# Antibody Fv variants against a bacterial KTSC domain-containing protein

Target, a KTSC domain-containing protein: MSAKEDKFKEIFFTIKEELPSASLEIEADNVSITINSNNPDPTKISMEVTDHVYRVIYWDGYAINEYYDYQNFNKALKKFRKFSEKALINIKKFGIK

Starting Fv, numbered sequentially along each chain: VH: DVQLVESGGGLVQPGGSLRLSCTVSGITLKYSLMTWVRQAPGKGLEYIGYIDFDGDTDYADSVKGRFTISKDTSKNTVYLQMNSLRAEDTAVYYCARLNYLLKLLKLWGQGTLVTVSS VL: DIQMTQSPSTLSASVGDRVTITCQSSQNFGEYNFLSWYQQKPGKAPKLLIYWADKLESGVPSRFSGSGSGTEFTLTISSLQPDDFATYYCAGYFDSYTVTFGQGTKLEIK

Predicted complex (target, then binder):
């Protein structure tokens, strides 16, 4: 539990360093990082867990909604990091949507 | 305000050992990837190694086997243990924080000088 | 083995000149061009100027610009100021966490 939470916290604090409006929510079956803004449906990276399936979701706050399913946590975490990288790069290039 | 402060530099004889410290404030070391970079007098920047969030390390070939990076998250401090020192290890040693999502070293300490001389 | 080669090694210029420094990589960077440019003055830590080849870091004067992709990158100072006399380094990331520096370009007053 705490070791998995630390993995999400490392990603979150790296994002928050550049985007102070970021927030992290950790629940038993769901983890999300949200880039808060005036947009009522802001940019979000999340992982949902149901019955041994880890679903990793990227919502860009505007048009793109991508997800992938994994049975292995480390593969899901790797994708979560890639979505976090993509989100941060896109926001730094184009601004918060 | 984020600060990275290196310490522990000084004069040491060839074959000797020295431990450098990098104390961080304004950020949490537990969630930071830390990098060591050195610069010999009048020369360029040289990557030395990093320590990641899990305590996993990497080293440049020039120091592999002689240098060890470790951390104490309770003291917010990263260490560079340098053994079997050589004259070519004479340099200013910097610690820096890698933003691994952006791939850049934005936060640097001011450095500490290590002189390896008889 | 990844190598970053800067040219020239030393450059003499006058205030007001347009200055160009080149960085060449032995390996292709790919889509995001994780190449940065740093300025360093004597006795000081390097300062980030440009990241992702062409993105200006906050607080860096607009006379600095970067360009390039793949294996060839350029730092340009459009009108050199007294504060710009320093050494410049490119730096590249090819693995997640490892950095490779160019050898540096010293920019001196003519």
């Amino acid at each position: 539990m705490s070791a998995k939470e630390d993995k999400f916290k490392e990603i979150f604090f790296t994002i928050k360093e550049e985007l102070p409006s970021a927030s992290l929510e950790i629940e038993a079956d769901n983890v999300s990082i949200t880039i808060n803004s005036n947009n009522p449906d802001p940019t979000k990276i999340s992982m949902e867990v149901t019955d041994h399936v880890y679903r990793v979701i990227y919502w860009d706050g505007y048009a793109i909604n991508e997800y992938y399913d994994y049975q292995n946590f480390n593969k899901a975490l790797k994708k979560f990091r890639k979505f976090s990288e993509k989100a941060l790069i896109n926001i730094k290039k184009f601004g918060i949507k | 305000d984020v600060q990275l402060v290196e310490s522990g530099g000084g004069l040491v004889q060839p074959g000797g050992s020295l431990r450098l410290s990098c104390t961080v404030s304004g950020i949490t070391l537990k969630y930071s990837l830390m990098t060591w970079v050195r610069q010999a007098p009048g020369k360029g920047l040289e990557y030395i190694g990093y320590i990641d969030f899990d305590g996993d390390t990497d080293y440049a070939d020039s120091v592999k086997g002689r240098f060890t990076i470790s951390k104490d998250t309770s003291k917010n401090t990263v260490y560079l243990q340098m053994n079997s020192l050589r004259a070519e290890d004479t340099a200013v040693y910097y610690c820096a924080r890698l933003n691994y999502l952006l791939k850049l070293l934005k936060l640097w300490g001011q450095g500490t000088l290590v002189t390896v001389s008889s | 083995d990844i190598q970053m080669t800067q040219s020239p090694s030393t450059l003499s210029a006058s205030v007001g000149d347009r200055v160009t420094i080149t960085c060449q990589s032995s390996q292709n960077f790919g889509e995001y061009n994780f190449l940065s440019w740093y300025q360093q003055k004597p006795g000081k830590a390097p300062k980030l100027l440009i990241y992702w080849a062409d993105k200006l870091e906050s607080g860096v004067p607009s006379r600095f610009s970067g360009s390039g992709s793949g294996t060839e990158f350029t730092l340009t100072i459009s009108s050199l100021q007294p504060d710009d006399f320093a050494t410049y380094y490119c730096a590249g990331y090819f693995d997640s966490y490892t950095v490779t520096f160019g050898q540096g370009t010293k920019l001196e007053i003519k």

Binding was never measured; all structures and outcomes here are computed predictions.

## CDR-H3 and CDR-H1

The first variant has isoleucine in place of heavy-chain Tyr100, a CDR-H3 residue that rests against target Thr14. It ranks worse than the parent sequence, which is kept. The model cannot place the complex reliably, so any reason is a guess, but a short branched side chain may cover this helix less well than a flat ring.

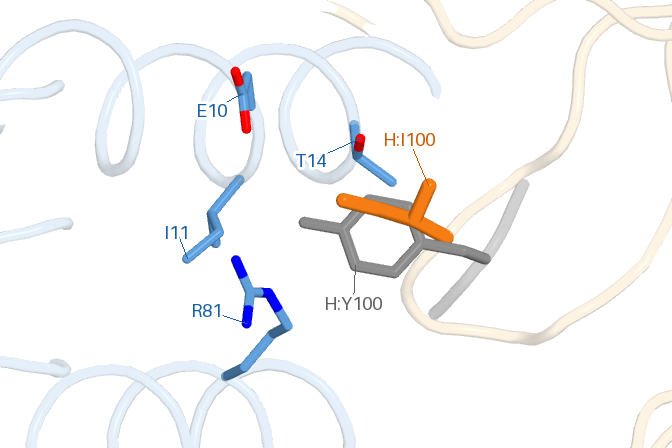
Isoleucine in place of heavy-chain Tyr100 near target Glu10, Thr14 and Arg81, with the old side chain gray, the new one orange and target residues blue. The close-ups each come from a single predicted structure, whose polar contacts are dashed; a bond that most other predictions lack is treated as absent in the text.

Next comes arginine in place of the same heavy-chain Tyr100, removing the ring from target Thr14. This is predicted to be strongly deleterious and is dropped. Again no dependable pose emerges. Loss of the ring, along with a positive charge near target Arg81, could be responsible.

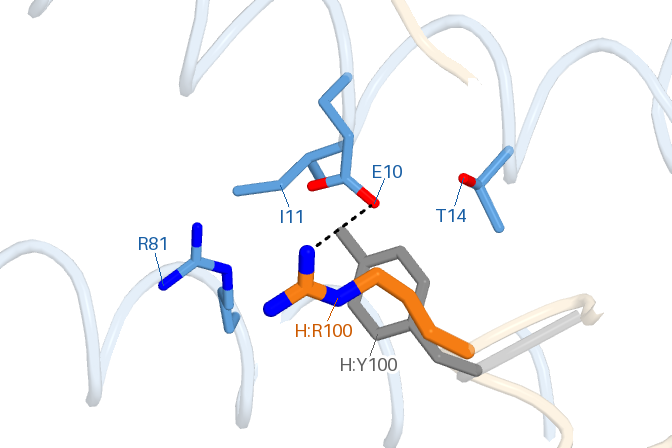
Arginine in place of heavy-chain Tyr100, with target Glu10, Ile11, Thr14 and Arg81.

In CDR-H1, tryptophan goes in place of heavy-chain Tyr31, which hydrogen-bonds to target Asp6 and packs against Asp6, Lys9, Glu10 and Phe13. The edit is predicted to be neutral and is not kept. Tryptophan loses Asp6 but still covers the others, suggesting that this hydrogen bond is dispensable.

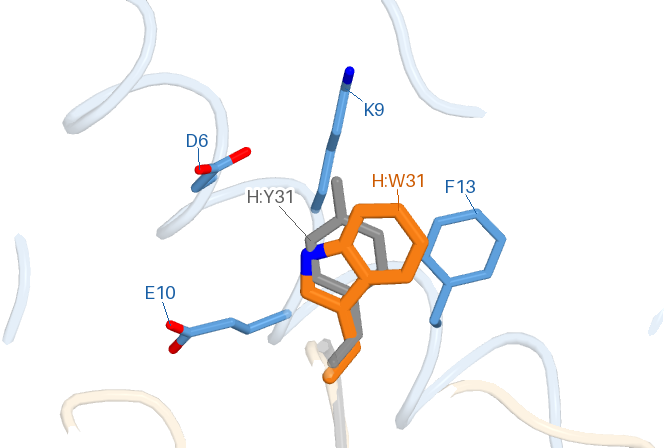
Tryptophan in place of heavy-chain Tyr31, with target Asp6, Lys9, Glu10 and Phe13.

Heavy-chain Leu102, in CDR-H3, lies against target Glu18 and Leu88. With tyrosine in its place, the variant ranks worse and is discarded. Tyrosine keeps both contacts and hydrogen-bonds to Glu18, but the Fv shifts. Heavy-chain Asp52 and Asp56 form salt bridges with target Lys78, and heavy-chain Phe53 reaches target Arg81, while CDR-H1 lets go of target Asp6. The ring may be too bulky for the original pose.

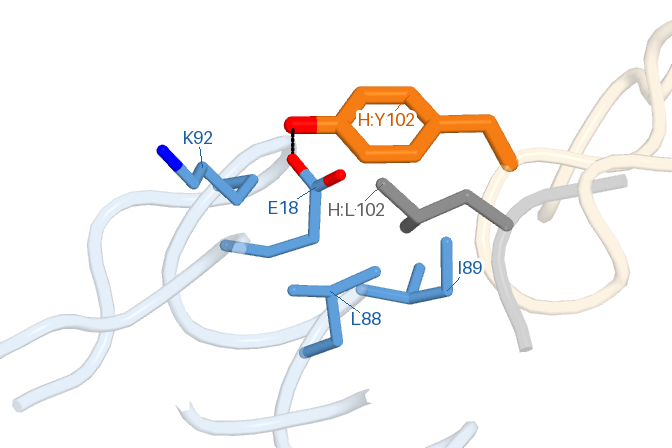
Tyrosine in place of heavy-chain Leu102, with target Glu18, Leu88, Ile89 and Lys92.

Glutamine in place of heavy-chain Tyr31 removes the ring that spans target Asp6, Lys9, Glu10 and Phe13. The ranking is essentially unchanged, and the parent sequence stays. Glutamine touches only Glu10, so the tyrosine's broad contact apparently contributes less than its extent suggests.

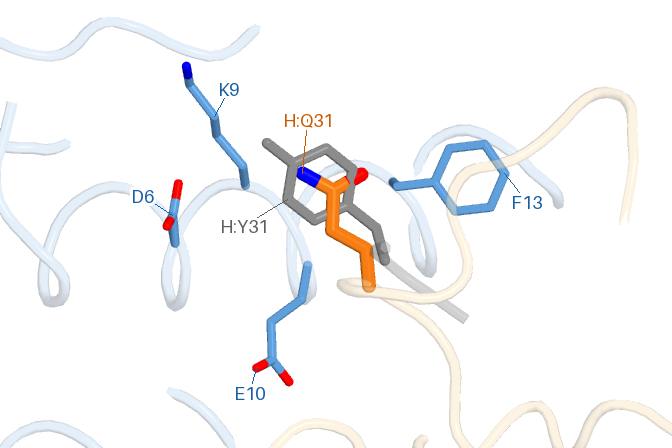
Glutamine in place of heavy-chain Tyr31, with target Asp6, Lys9, Glu10 and Phe13.

Another variant puts lysine in place of heavy-chain Leu102, beside target Glu18 and Leu88. It ranks far worse and is set aside, with no trustworthy pose to inspect. Although lysine could pair with Glu18, a long charged side chain may fit poorly so close to target Leu88 and Lys92.

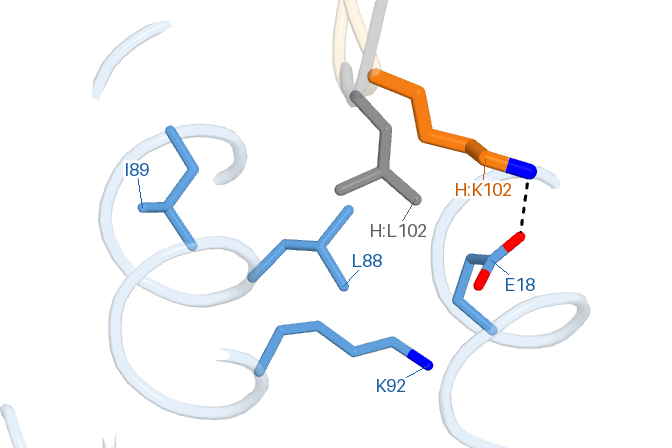
Lysine in place of heavy-chain Leu102, with target Glu18, Leu88, Ile89 and Lys92.

## CDR-L2 and the target's lysine pair

Light-chain Lys55, in CDR-L2, hydrogen-bonds to the backbone of target Lys92. Tyrosine in its place is predicted to be beneficial, and this variant becomes the parent sequence. The ring packs against target Lys93. Elsewhere, heavy-chain Tyr100 gains contact with target Arg81, and heavy-chain Leu102 with target Ile89. The edit probably helps by removing a positive charge beside the target's lysines and offering a flat surface to their hydrocarbon stems.

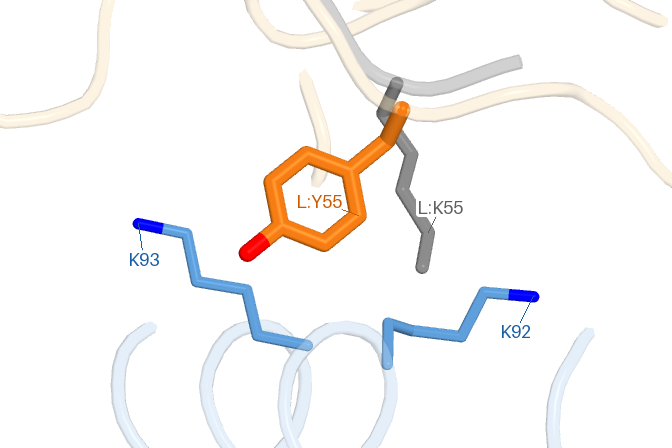
Tyrosine in place of light-chain Lys55, with target Lys92 and Lys93.

Arginine then goes in place of light-chain Tyr55, the ring on target Lys93. The variant ranks far worse, so tyrosine stays. Arginine still packs against Lys93 and even hydrogen-bonds to its backbone. The likely cost is the return of positive charge, which a hydrogen bond does not appear to offset.

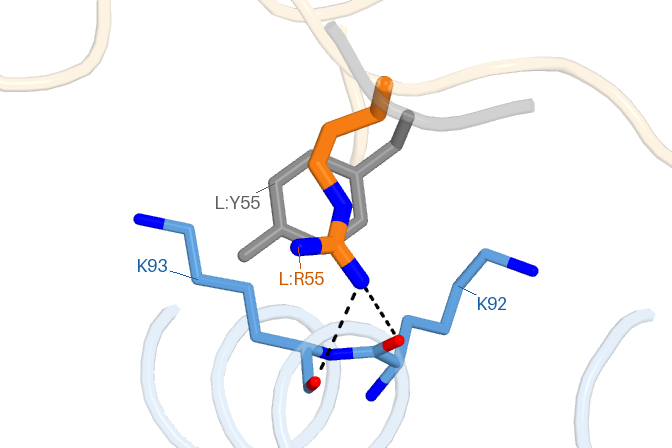
Arginine in place of light-chain Tyr55, with target Lys92 and Lys93.

## CDR-H3 and neighboring loops along the target helices

Isoleucine in place of heavy-chain Tyr100 is tested again, now that the tyrosine contacts both target Thr14 and Arg81. The edit is predicted to be deleterious and is not retained. Isoleucine only grazes target Thr14 and Glu85. Heavy-chain Leu102 loses target Ile89, although neighboring residues pick up target Ser84 and Glu85. Isoleucine seems to lack the reach to span the two helices.

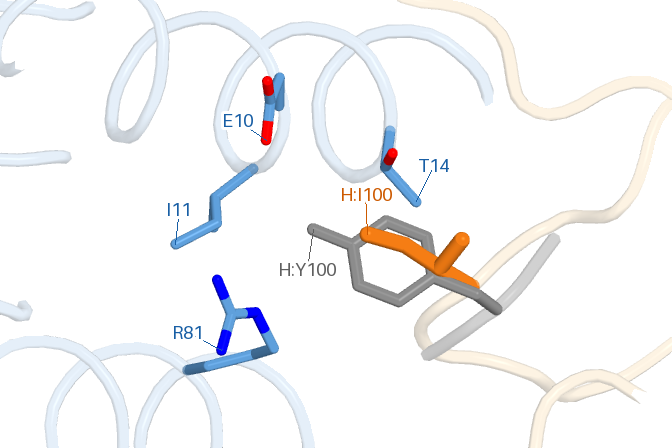
Isoleucine in place of heavy-chain Tyr100, with target Glu10, Ile11, Thr14 and Arg81.

One variant combines valine in place of heavy-chain Ser32, valine in place of heavy-chain Tyr100, and phenylalanine in place of light-chain Tyr55. The serine has no stable target contact, Tyr100 touches target Thr14 and Arg81, and Tyr55 touches target Lys93. Together the edits rank worse, and none is kept. Val32 remains out of contact, Val100 merely brushes target Glu85, and Phe55 covers target Lys92 and Lys93. Heavy-chain Tyr31 also loses target Asp6. Losing Tyr100 is a plausible cause given the earlier variants, but the effects cannot be separated.

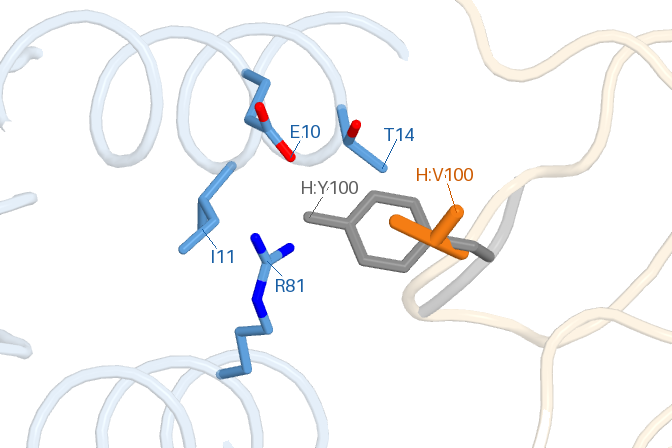
Valine in place of heavy-chain Tyr100, with target Glu10, Ile11, Thr14 and Arg81.

Alanine in place of heavy-chain Leu102 shortens a side chain that now touches target Glu18, Leu88 and Ile89. This variant ranks better and takes over as the parent sequence. Alanine makes only slight contact with Leu88, and heavy-chain Tyr100 loses target Arg81, but heavy-chain Asn99 gains a hydrogen bond to the backbone of target Thr14. A small residue may let the loop settle more comfortably, which would also fit the results for tyrosine and lysine here.

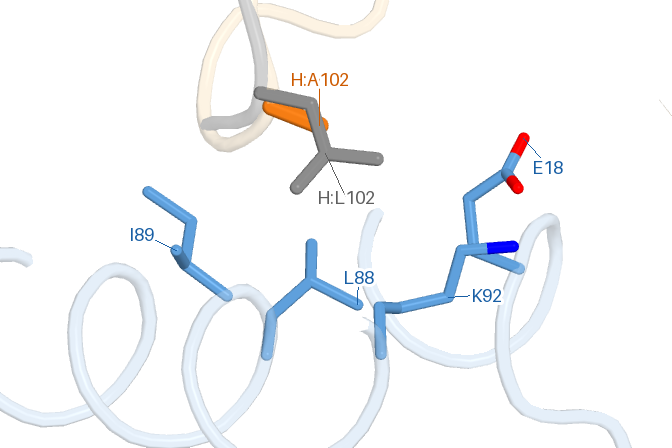
Alanine in place of heavy-chain Leu102, with target Glu18, Leu88, Ile89 and Lys92.

In CDR-L1, light-chain Phe34 rests on target Ile89. Tyrosine in its place is predicted to be neutral, leaving the parent sequence unchanged. The ring stays on Ile89, and the added hydroxyl hydrogen-bonds to target Glu85. Nearby contacts reshuffle, with light-chain Trp52 gaining target Leu88 as heavy-chain Leu101 loses it. The new bond may do little more than replace one that Glu85 would make with water.

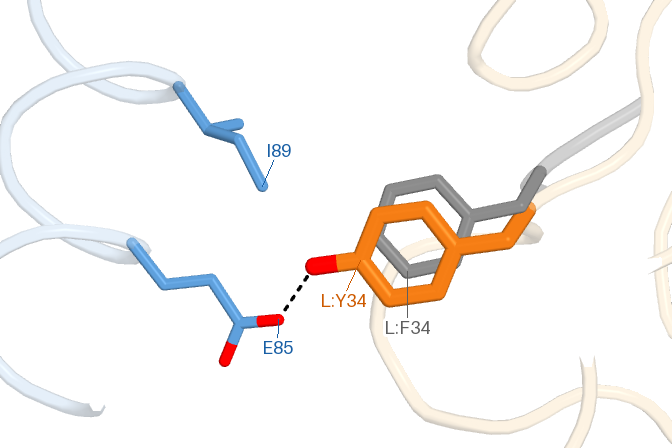
Tyrosine in place of light-chain Phe34, with target Glu85 and Ile89.

Heavy-chain Leu101 sits between the helices, against target Thr14, Ile15, Glu85 and Leu88. Lysine in its place is predicted to be strongly deleterious and is rejected. The model finds no convincing pose. Burying a charge against Ile15 and Leu88 would probably cost more than nearby glutamates could repay.

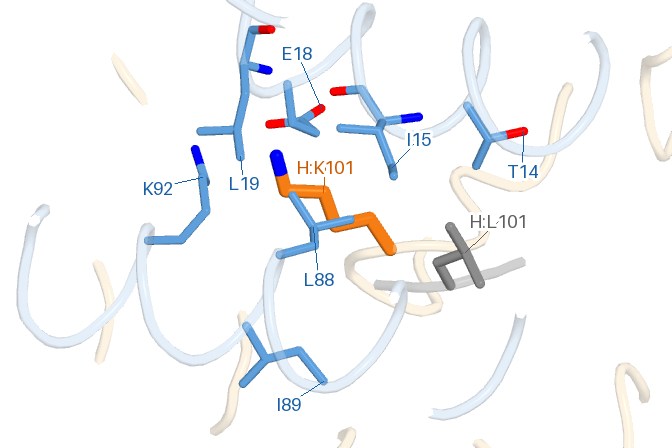
Lysine in place of heavy-chain Leu101, overlaid on the parent sequence's pose, with target Thr14, Ile15, Glu18 and Leu88.

Further along CDR-H3, tyrosine goes in place of heavy-chain Leu104, which contacts target Glu18. The variant ranks about level with the parent sequence and is not adopted. Tyrosine adds a hydrogen bond to Glu18, and light-chain Asp54 forms a salt bridge with target Lys93. However, light-chain Glu57 approaches the like-charged Glu18, and heavy-chain Leu101 loses target Leu88. These gains and losses may cancel.

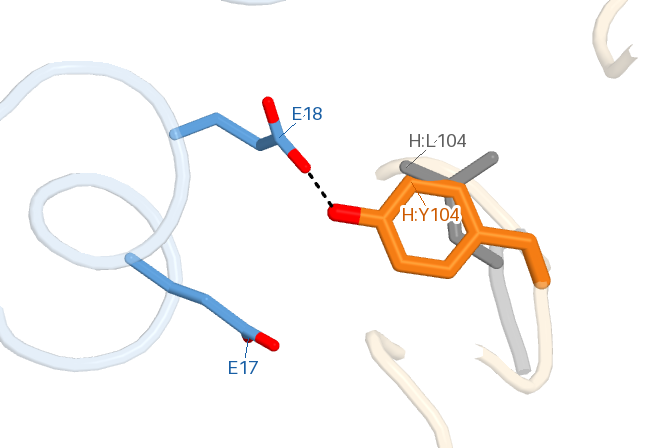
Tyrosine in place of heavy-chain Leu104, with target Glu17 and Glu18.

## Charged residues around the interface

The next variant carries histidine in place of heavy-chain Arg97, tyrosine in place of light-chain Phe34, and asparagine in place of light-chain Tyr51. Arg97, in CDR-H3, forms a salt bridge with target Glu17, Phe34 lies on target Ile89, and the framework residue Tyr51 touches target Lys92. The combination is predicted to be beneficial, and all three edits enter the parent sequence.

His97 packs against Glu17 and hydrogen-bonds to it, Tyr34 adds its bond to target Glu85, and Asn51 makes no lasting contact. Heavy-chain Tyr100 gains a hydrogen bond to target Arg81, heavy-chain Leu101 trades target Leu88 for Ser84, and light-chain Glu57 nears target Glu18. Tyr34 was neutral alone, so the gain may come from either of the other edits or from their interplay.

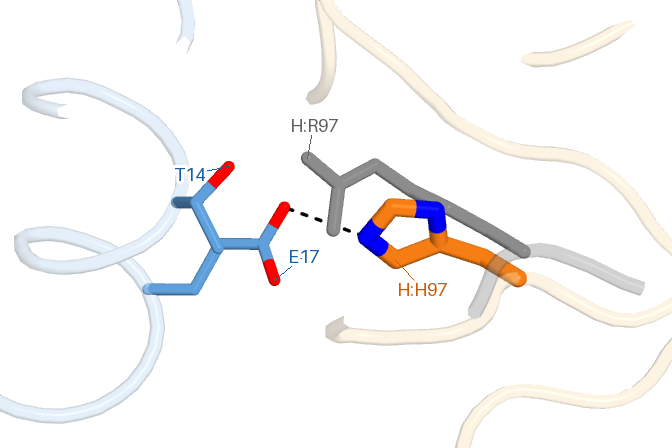
Histidine in place of heavy-chain Arg97, with target Thr14 and Glu17.

Three heavy-chain edits follow together: leucine in place of Phe53, lysine in place of Asp54, and arginine in place of Lys106. In CDR-H2, Phe53 packs against target Glu10 and Arg81, and Asp54 pairs with target Lys7. In CDR-H3, Lys106 pairs with target Glu18. The variant ranks worse and is dropped. Arg106 preserves its salt bridge, but Leu53 touches only Glu10 and Lys54 has no persistent contact. Heavy-chain Tyr100 also loses its bond to Arg81. Either the charge reversal beside Lys7 or the smaller side chain beside Arg81 could contribute.

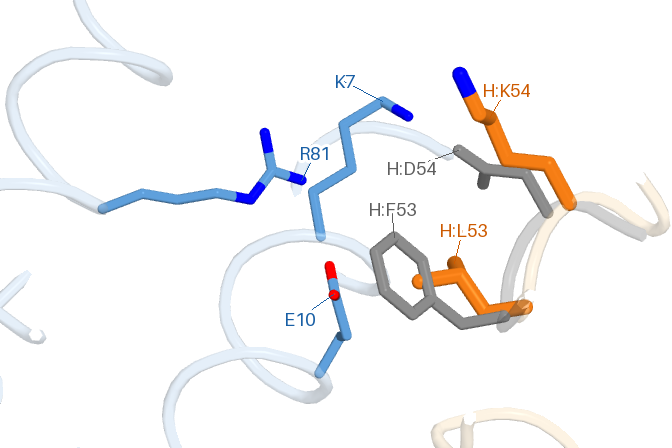
Leucine in place of heavy-chain Phe53 and lysine in place of heavy-chain Asp54, with target Lys7, Glu10 and Arg81.

Another heavy-chain set has arginine in place of Lys30, methionine in place of Phe53, and glutamine in place of His97. The old residues contact target Asp6, Glu10 with Arg81, and Glu17, respectively. This set is predicted to be deleterious, so the parent sequence stands. Arg30 keeps the salt bridge, Met53 retains only Glu10, and Gln97 hydrogen-bonds to Glu17 without packing against it. Heavy-chain Tyr100 again loses its bond to Arg81, and heavy-chain Ala102 and Leu104 lose their contacts. Both variants lacking Phe53 give up these Arg81 contacts, which hints at a role for the ring without isolating it.

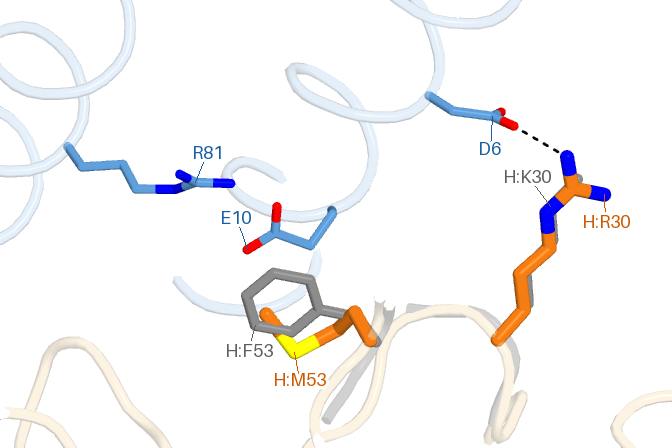
Methionine in place of heavy-chain Phe53 and arginine in place of heavy-chain Lys30, with target Asp6, Glu10 and Arg81.

Arginine in place of heavy-chain Lys30, the CDR-H1 salt-bridge partner of target Asp6, is also tested alone. It is predicted to be neutral, and lysine stays. The salt bridge survives, so either positive side chain seems to serve. This points to the edits at heavy-chain positions 53 and 97 as the likelier source of the preceding decline.

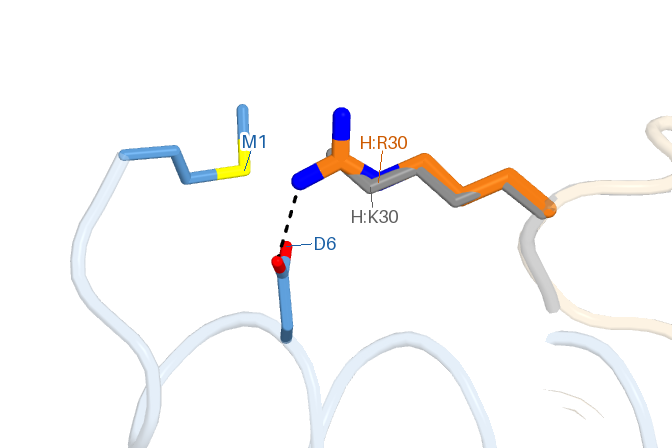
Arginine in place of heavy-chain Lys30, with target Met1 and Asp6.

## The resulting interface

The best design overall: VH: DVQLVESGGGLVQPGGSLRLSCTVSGITLKYSLMTWVRQAPGKGLEYIGYIDFDGDTDYADSVKGRFTISKDTSKNTVYLQMNSLRAEDTAVYYCAHLNYLAKLLKLWGQGTLVTVSS VL: DIQMTQSPSTLSASVGDRVTITCQSSQNFGEYNYLSWYQQKPGKAPKLLINWADYLESGVPSRFSGSGSGTEFTLTISSLQPDDFATYYCAGYFDSYTVTFGQGTKLEIK

It differs from the start by heavy-chain His97 and Ala102 and light-chain Tyr34, Asn51 and Tyr55. It ranks far better than the starting Fv, and its interface is predicted with confidence.

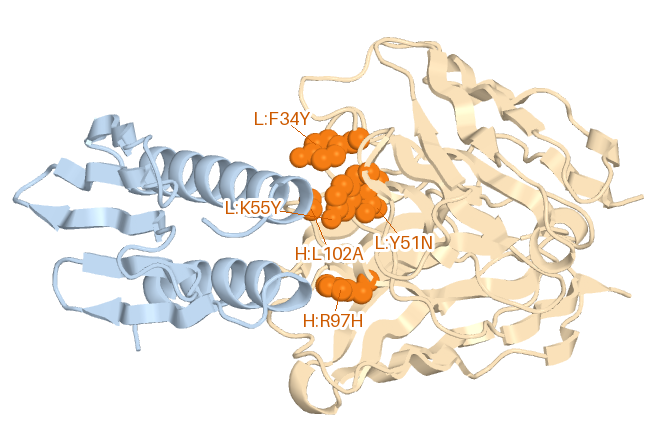
The whole final complex, with the target pale blue, the Fv pale orange and side chains that differ from the start as orange spheres.

The predictions favor a CDR-H3 that fits closely between the target helices. That means an aromatic tyrosine at heavy-chain 100, spanning target Glu10, Thr14 and Arg81, a hydrophobic leucine at 101 against target Ile15, and a small alanine at 102 beside target Leu88. In the light chain, they favor an uncharged ring at 55 against target Lys92 and Lys93. Light-chain Trp52 shares that patch, though it was never varied.

Around this core, the favored design keeps heavy-chain Phe53 by target Arg81, Asp54 by target Lys7, His97 by target Glu17 and a positive residue at 106 by target Glu18. Evidence for these comes only from combined edits. Heavy-chain 30, 31 and 104 and light-chain 34 tolerate the alternatives tested.

The predictions disfavor positive charge at heavy-chain 100, 101 or 102 and at light-chain 55, as well as isoleucine at heavy-chain 100 and bulk at 102. On this target, fit and charge placement appear to matter more than an extra hydrogen bond.